Student: A phenylalanine sits in a loop at the binding site of this target, a DUF6431 domain-containing protein from Alicyclobacillus.

The target's sequence is: MSQSYTIFFPDVESYLQFCGDPGLDRLRPPRCGHCGHPVLHGHRSYKRNVWAKERSWRIPVFRFRCANPECKRTCSVLPSFVGRYERFVWDVQEQVCTNVDTQHSMEEAGRAVPAPVGPISTRTVWRWFRRWRAYMEELETSSGDT

The starting 91-residue minibinder is: HNPDLERLIREFRRKLGRLAEAKRKGKSPEVYERRRQAIIDLLEEYYRNGRFDQSVRDQLASAVEHIRKTGMLSAPMQFFRALQDFLRFSQ

Backbone model:
């Protein structure tokens, strides 16, 4: 299983500005997520497309390789605004889920997302909403009883 | 192994759970907003007083600004979730 590390960036533009500045060391994880070794070397990056509130963006994703010769595994460093396997940033997903909660049907919530980002298919809205509800229930159970 | 960070993550999750409770139980908008503000206050307290390196401080400041500007919590939530997983796995 590949390990990932996440750094908080509020939006795509702040991330891209940061990536254009010579400061790549600030993206480096403090240690290998597989073996704990404190030294990671830069490895290949790749590009991915993500949908944010008003448009798509092509963003770089940086990877690092553990310097421990008995490990040599890689770790991706992800900006916080989007999940590892997600095509849409979390803010878009949260807005859609909030719209479902305010008496919109899932179909209406998906249609309310303007082009070119939307419309979001009803199946996708349902998937996001189900996941959102499950996580909120998890947080309530683990925190409300203590 | 940073105890301030571990406490912050634990408190953040607890406050997020209380915010979710307010929504589910149909509490007034004033209660919801108060619980949302408590999350902002928590992050600001740790930004000011936590023993963190500058990278973590910058990220906390960015998270506060994001919540103030957008009212949205998913990106901060996913960030802390991922960070918690990373700390537990790499220990």
């Amino acid at each position: 299983m590949s390990q990932s590390y996440t750094i908080f960036f509020p939006d795509v533009e702040s991330y891209l500005q940061f990536c254009g500045d010579p400061g790549l060391d600030r993206l480096r994880p403090p240690r290998c997520g597989h073996c704990g070794h404190p030294v990671l070397h830069g490895h290949r990056s790749y590009k991915r497309n993500v949908w944010a509130k008003e448009r798509s963006w092509r963003i770089p994703v940086f990877r690092f390789r553990c310097a421990n010769p008995e490990c040599k595994r890689t770790c991706s460093v992800l900006p916080s605004f989007v999940g590892r396997y997600e095509r849409f940033v979390w803010d878009v997903q949260e807005q859609v889920c909030t719209n479902v909660d305010t008496q919109h049907s899932m179909e209406e919530a998906g249609r309310a997302v303007p082009a070119p980002v939307g419309p979001i298919s009803t199946r996708t809205v349902w998937r996001w909403f189900r996941r959102w509800r499950a996580y909120m229930e998890e947080l309530e159970t683990s925190s409300g009883d203590t | 192994h940073n105890p301030d960070l571990e406490r912050l993550i634990r408190e953040f999750r607890r406050k997020l759970g209380r915010l979710a409770e307010a929504k589910r139980k149909g509490k007034s908008p004033e209660v919801y907003e108060r619980r949302r503000q408590a999350i902002i206050d928590l992050l600001e307290e740790y930004y000011r007083n936590g023993r963190f390196d500058q990278s973590v401080r910058d990220q906390l400041a960015s998270a506060v600004e994001h919540i103030r500007k957008t009212g949205m919590l998913s990106a901060p939530m996913q960030f802390f979730r991922a960070l918690q997983d990373f700390l537990r796995f790499s220990q």

How do they meet?

Tutor: The binder's helices 3 and 4 gather around that phenylalanine, F8. The loop between them lies against the target's acidic D91 and E94, while helix 1 covers target M136, L139 and E140. All structures and binding changes here are computed, with no measurement to confirm them. Each mutant is compared with the baseline, the best design so far.

Student: Is the effect of Q59->F + M72->N on affinity positive, negative or null?

Tutor: Positive, by prediction, so this becomes the baseline. In the loop, methionine rests against target D91, E94 and Q95; asparagine hydrogen-bonds to D91, plausibly suiting that acidic patch better. In helix 3, F59 keeps target I7 but loses glutamine's hydrogen bond to the F8 backbone. The binder also shifts, and neither replacement can take the credit alone.

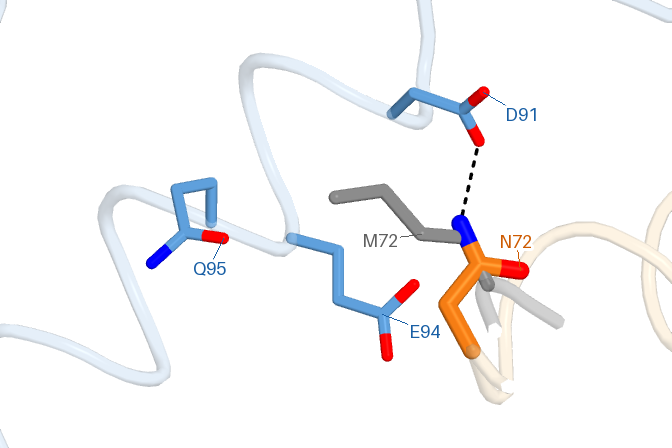
M72->N beside target D91, E94 and Q95, with the old side chain gray, the new one orange and target residues blue. The close-ups each come from a single predicted structure, whose polar contacts are dashed; some don't hold up in repeat predictions, and the text doesn't count them.

Student: Is F59->M + N72->S an upgrade over the baseline?

Tutor: No, it's a predicted sideways move. M59 trades target I7 for F8, and S72 gives up the bond to target D91. Binder S74 gains a hydrogen bond to target E94, which may compensate.

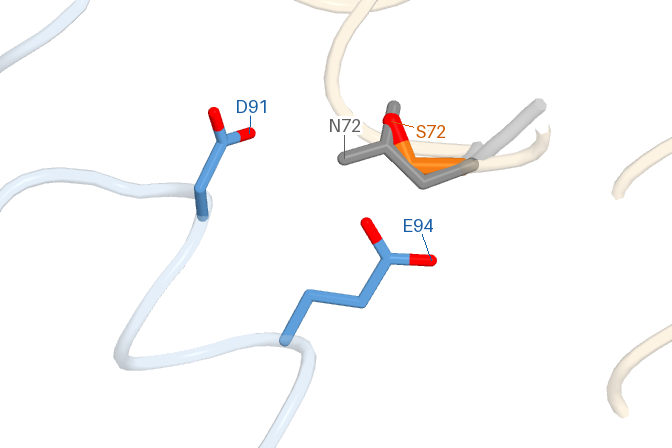
N72->S beside target D91 and E94.

Student: Suppose someone swaps in A20->L + Q91->A. Would that help binding?

Tutor: No, expect a downgrade. The binder's last residue hardly reaches the target either way. In helix 1, L20 meets target M136 and L139 as alanine does, but binder K23 loses its salt bridge to target E94 and hydrogen bond to T98. The added bulk may displace the helix.

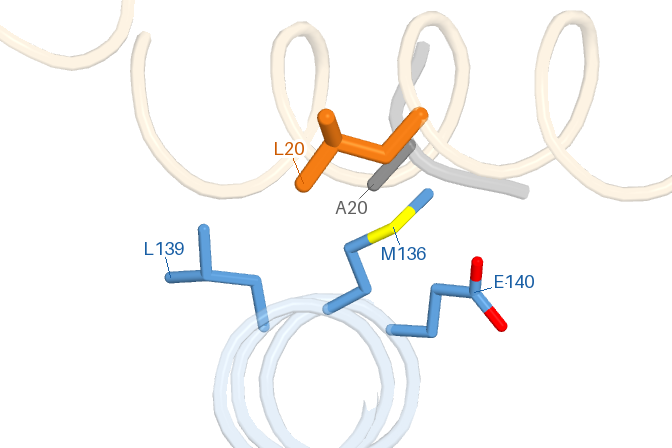
A20->L beside target M136, L139 and E140.

Student: How would you categorise S62->A: affinity-enhancing, reducing or neutral?

Tutor: Neutral, as modelled. This helix 3 position loosens its contact with target F8, apparently at little cost.

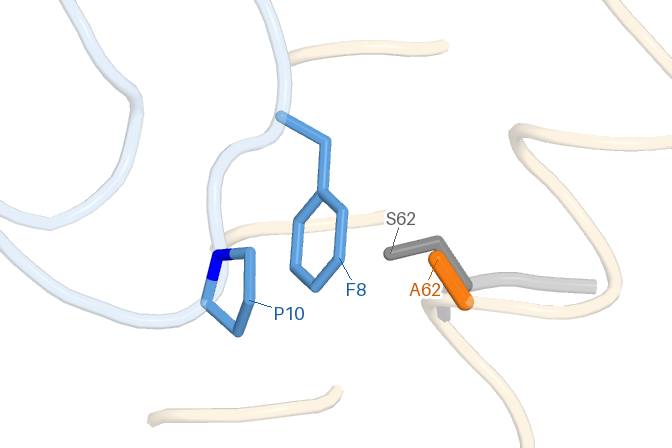
S62->A beside target F8 and P10.

Student: With G17->N + S90->W, would the complex be more or less stable?

Tutor: Far less stable, the prediction says. Where glycine only skims the target, N17 in helix 1 presses on target L139, E140 and S143 and bonds to the E140 backbone. W90 in helix 4 settles against target P30. However, binder A20, E21 and R24 each lose a contact. Crowding along helix 1 is plausible, though either replacement could be responsible.

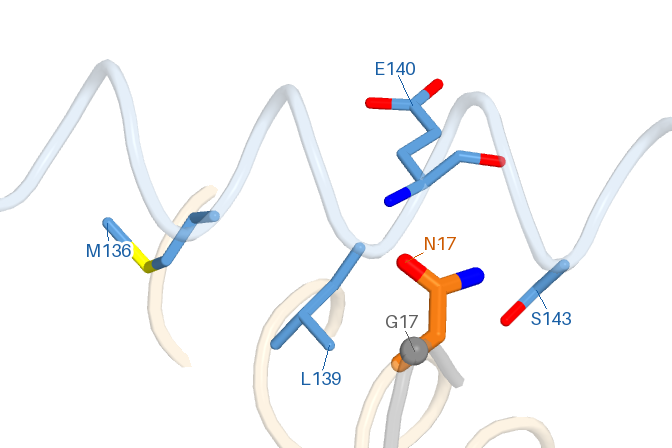
G17->N beside target M136, L139, E140 and S143.

Student: Does E21->H + K23->H reduce affinity?

Tutor: No, computed affinity seems steady. In helix 1, H21 still touches target E140. H23 exchanges lysine's polar links to target E94 and T98 for contact with W132 and M136, perhaps an even trade.

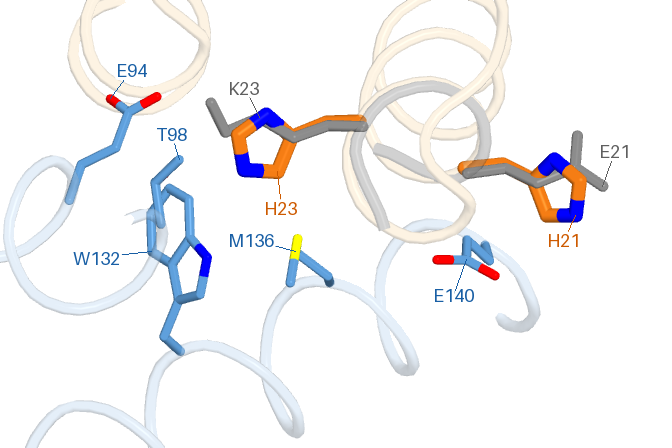
E21->H + K23->H beside target E94, T98, W132, M136 and E140.

Student: What effect does Q91->S have on affinity?

Tutor: Null, by prediction. At the binder's tip, both side chains merely graze target R31.

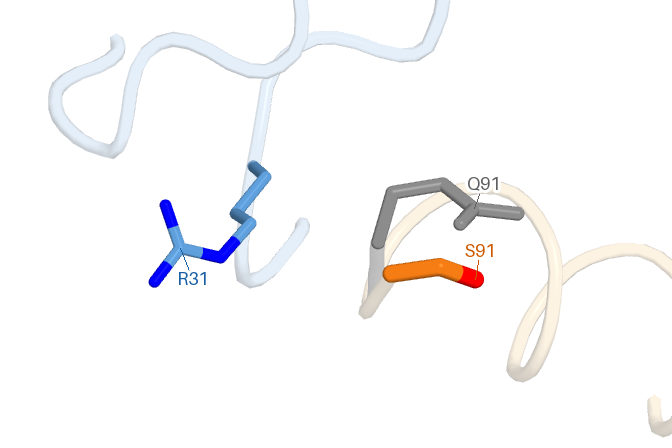
Q91->S beside target R31.

Student: Is L73->G + S74->N an upgrade?

Tutor: No, it's a large predicted downgrade. Both sit at the start of helix 4, where the backbone hydrogen-bonds to target E94. Those backbone bonds disappear, as does leucine's contact with target W132 and M136, although the N74 side chain bonds to target D91 and E94. Flexible glycine may fray the helix, but the two replacements aren't separated here.

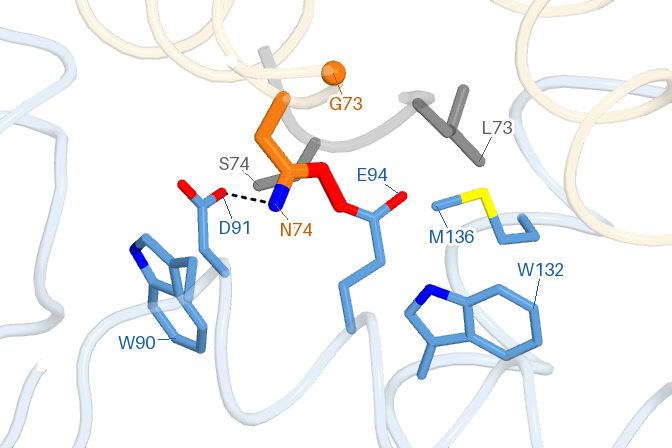
L73->G + S74->N beside target W90, D91, E94, W132 and M136.

Student: Suppose F59->L + F79->L goes in. Would binding improve?

Tutor: No, the model suggests a wash. L59 moves from target I7 to F8, and L79 in helix 4 keeps a hydrophobic contact with that same ring.

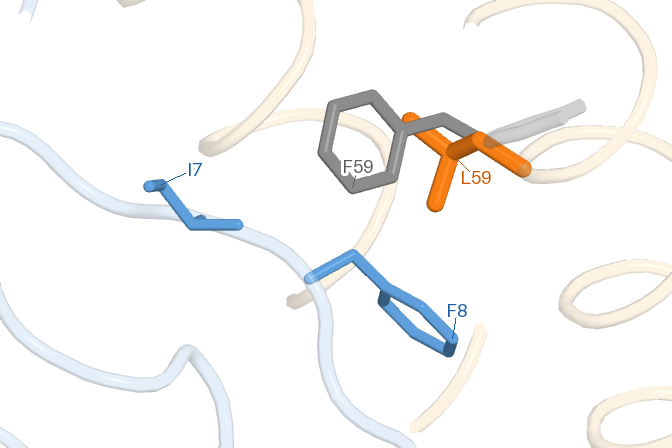
F59->L beside target I7 and F8.

Student: Which category fits F79->L alone?

Tutor: Affinity-neutral, as computed. Leucine still leans on target F8, so an aromatic partner seems unnecessary here.

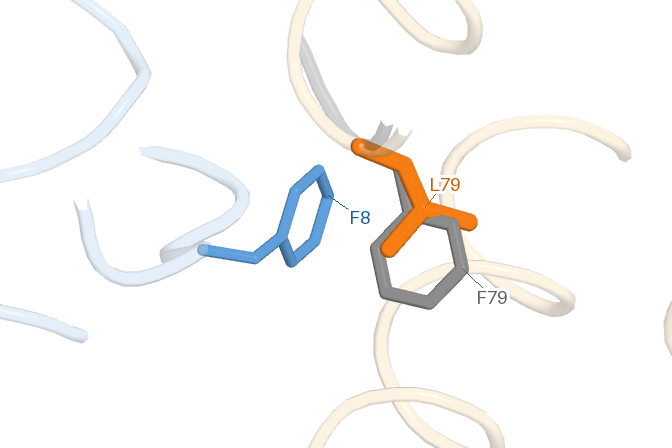
F79->L beside target F8.

Student: Would F79->S make the complex more or less stable?

Tutor: About equally stable, in the prediction. Small, polar serine scarcely reaches target F8, and binder A63 loses touch with it too. The contacts don't explain why this costs so little.

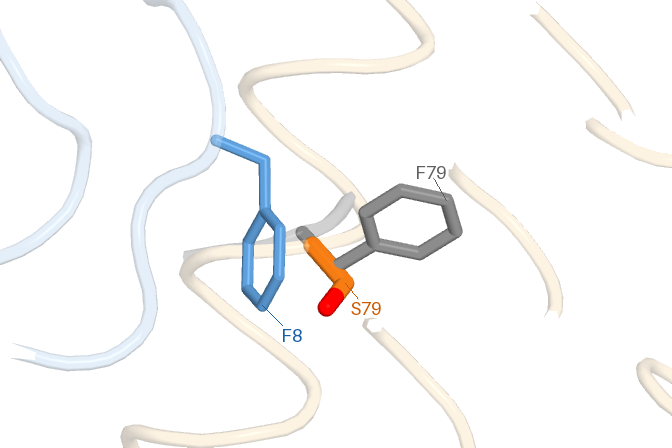
F79->S beside target F8.

Student: Does L73->A reduce affinity?

Tutor: No, predicted affinity holds. Alanine loses target W132 and M136 but keeps the backbone bond to E94. Set beside the glycine-containing mutant, this suggests that the backbone matters more here than leucine's bulk.

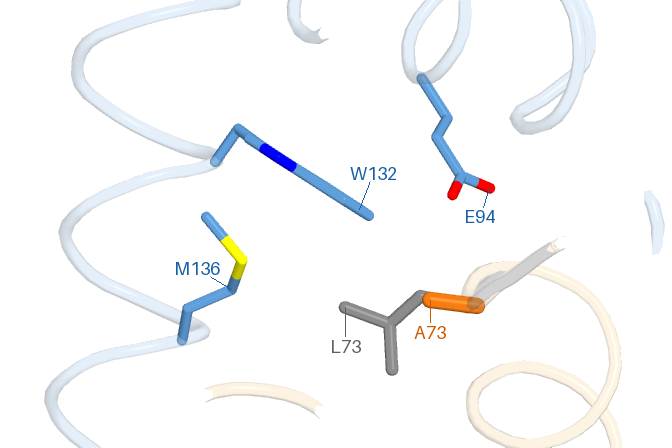
L73->A beside target E94, W132 and M136.

Student: Is R24->H + L73->F positive, negative or null for affinity?

Tutor: Null, as modelled. In helix 1, H24 replaces the salt bridge to target E140 with a hydrogen bond and removes a positive charge near target R133, changes that may cancel. F73 keeps target M136 and the backbone bond to E94.

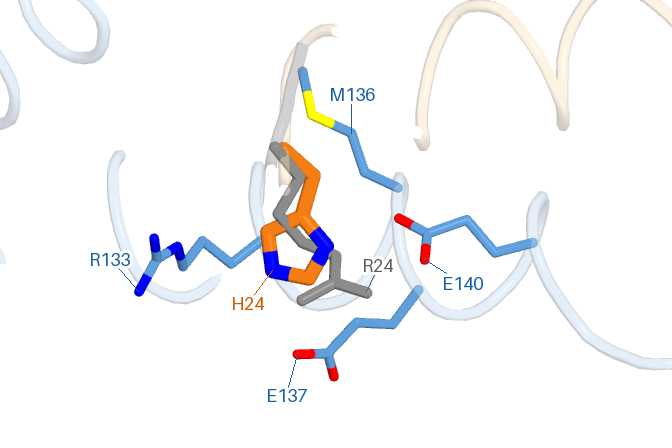
R24->H beside target R133, M136, E137 and E140.

Student: Is A20->I + S90->A an upgrade over the baseline?

Tutor: No, it's a computed downgrade. Binder position 90 stays marginal, and I20 keeps alanine's partners, target M136 and L139. As with leucine, binder K23 loses its links to target E94 and T98. That points toward bulk at position 20, though neither mutant isolates it.

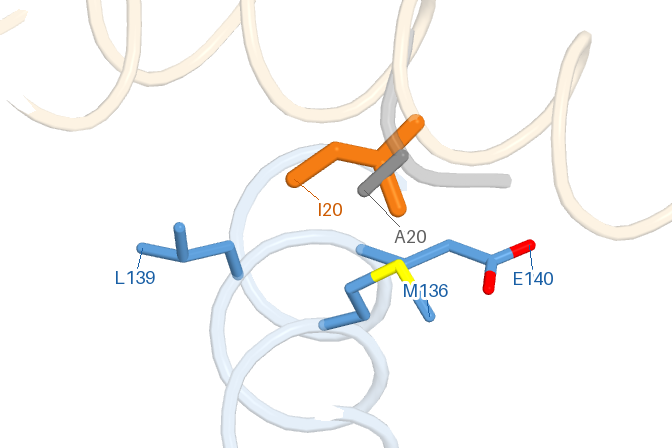
A20->I beside target M136, L139 and E140.

Student: Suppose someone swaps in R81->M. Is that an upgrade?

Tutor: No, expect more of a wash. Arginine in helix 4 only brushes the target; methionine lies against target W90, without evident benefit.

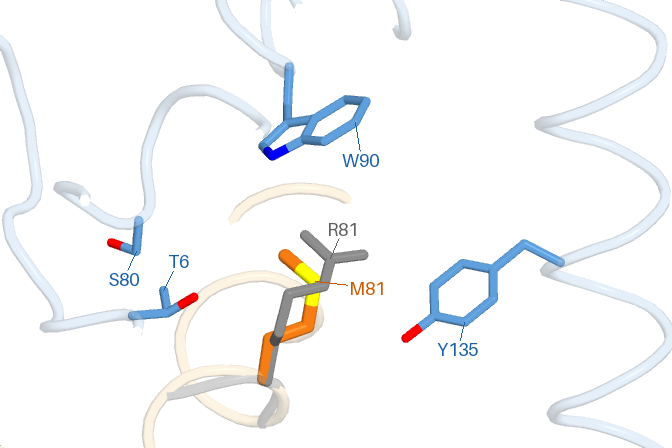
R81->M beside target T6, S80, W90 and Y135.

Student: How would you categorise R13->P + F59->L?

Tutor: Affinity-neutral, by prediction. L59 again trades target I7 for F8. Proline can disrupt a helix, but this helix 1 position stays at the interface's fringe and seems to tolerate it.

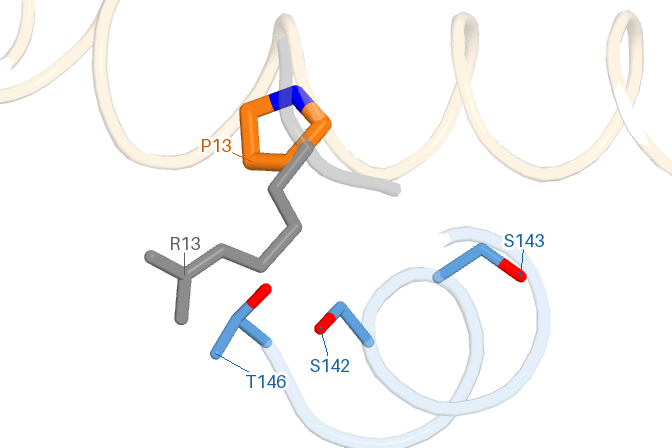
R13->P beside target S142, S143 and T146.

Student: If F59->Q goes in, is the complex more or less stable?

Tutor: More stable, as computed, making this the baseline. Phenylalanine touches only target I7; the restored glutamine touches I7 and F8 and hydrogen-bonds to the F8 backbone. Methionine and leucine also reach F8 in mutants that bring no gain, so that bond is the likely advantage.

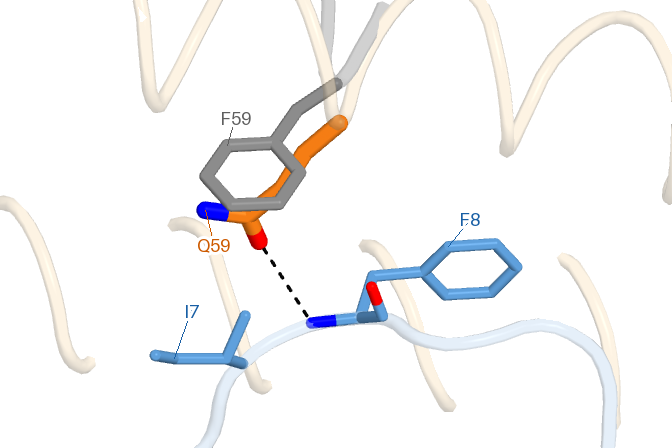
F59->Q beside target I7 and F8.

Student: Does E21->Q + A75->G reduce affinity?

Tutor: No, modelled affinity seems steady. Q21 keeps its contact with target E140 while shedding a negative charge, and position 75 in helix 4 hardly meets target F8 either way.

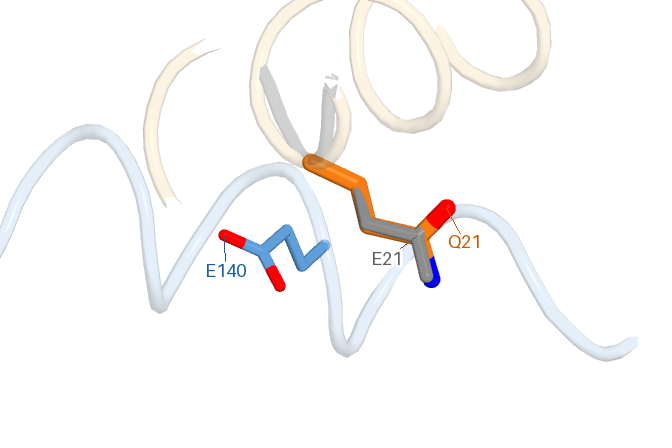
E21->Q beside target E140.

Student: What is the effect of N72->S + F79->L?

Tutor: Null, in the prediction. L79 still meets target F8, while binder positions 72 and 78 both lose hydrogen bonds to target D91. Binder Q78 gains one to target S80, possibly offsetting that.

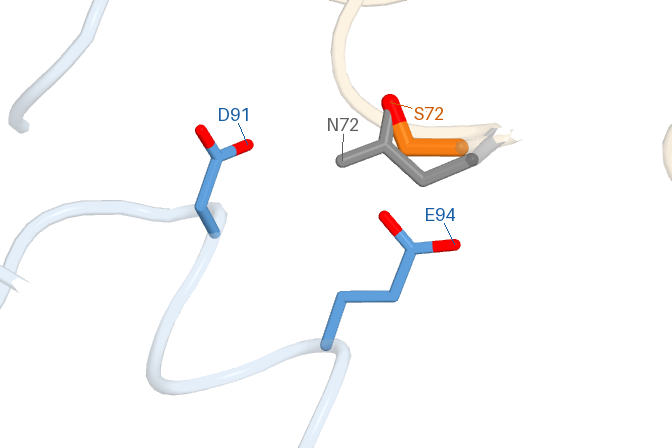
N72->S beside target D91 and E94.

Student: Which design comes out best overall?

Tutor: The baseline with glutamine restored: HNPDLERLIREFRRKLGRLAEAKRKGKSPEVYERRRQAIIDLLEEYYRNGRFDQSVRDQLASAVEHIRKTGNLSAPMQFFRALQDFLRFSQ

Its modelled interface is confident, and it is predicted to bind far better than the start. Only M72->N separates them, which isolates that replacement's benefit.

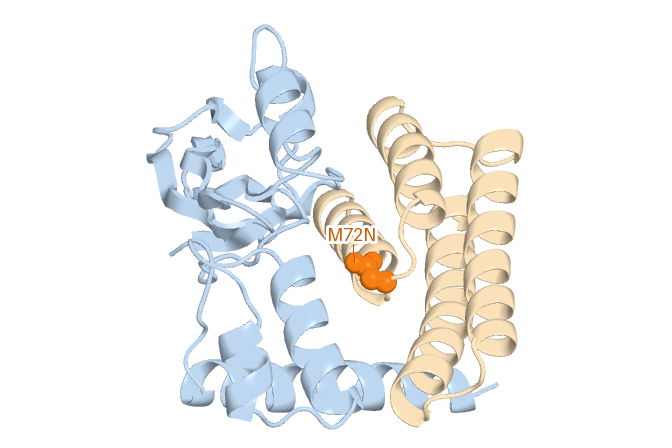
The final complex, target pale blue and binder pale orange, with the M72->N side chain as orange spheres.

Student: So what does this target want from a binder?

Tutor: The predictions favor a small polar residue at binder position 72, facing target D91 and E94: asparagine, with serine apparently comparable. They favor glutamine over hydrophobic residues at 59, where it bonds to the target's F8 backbone, and a helix 4 start whose backbone at 73 and 74 bonds to target E94. Leucine, alanine and phenylalanine all serve at 73, and position 79 is tolerant too.

Binder M77 and F89 supply hydrophobic contact, and Q78 and D85 hydrogen bonds, though no mutant tests them. The predictions favor keeping 17 and 20 small and avoiding tryptophan at 90 or glycine at 73 with asparagine at 74, with the caution that each warning rests on paired replacements.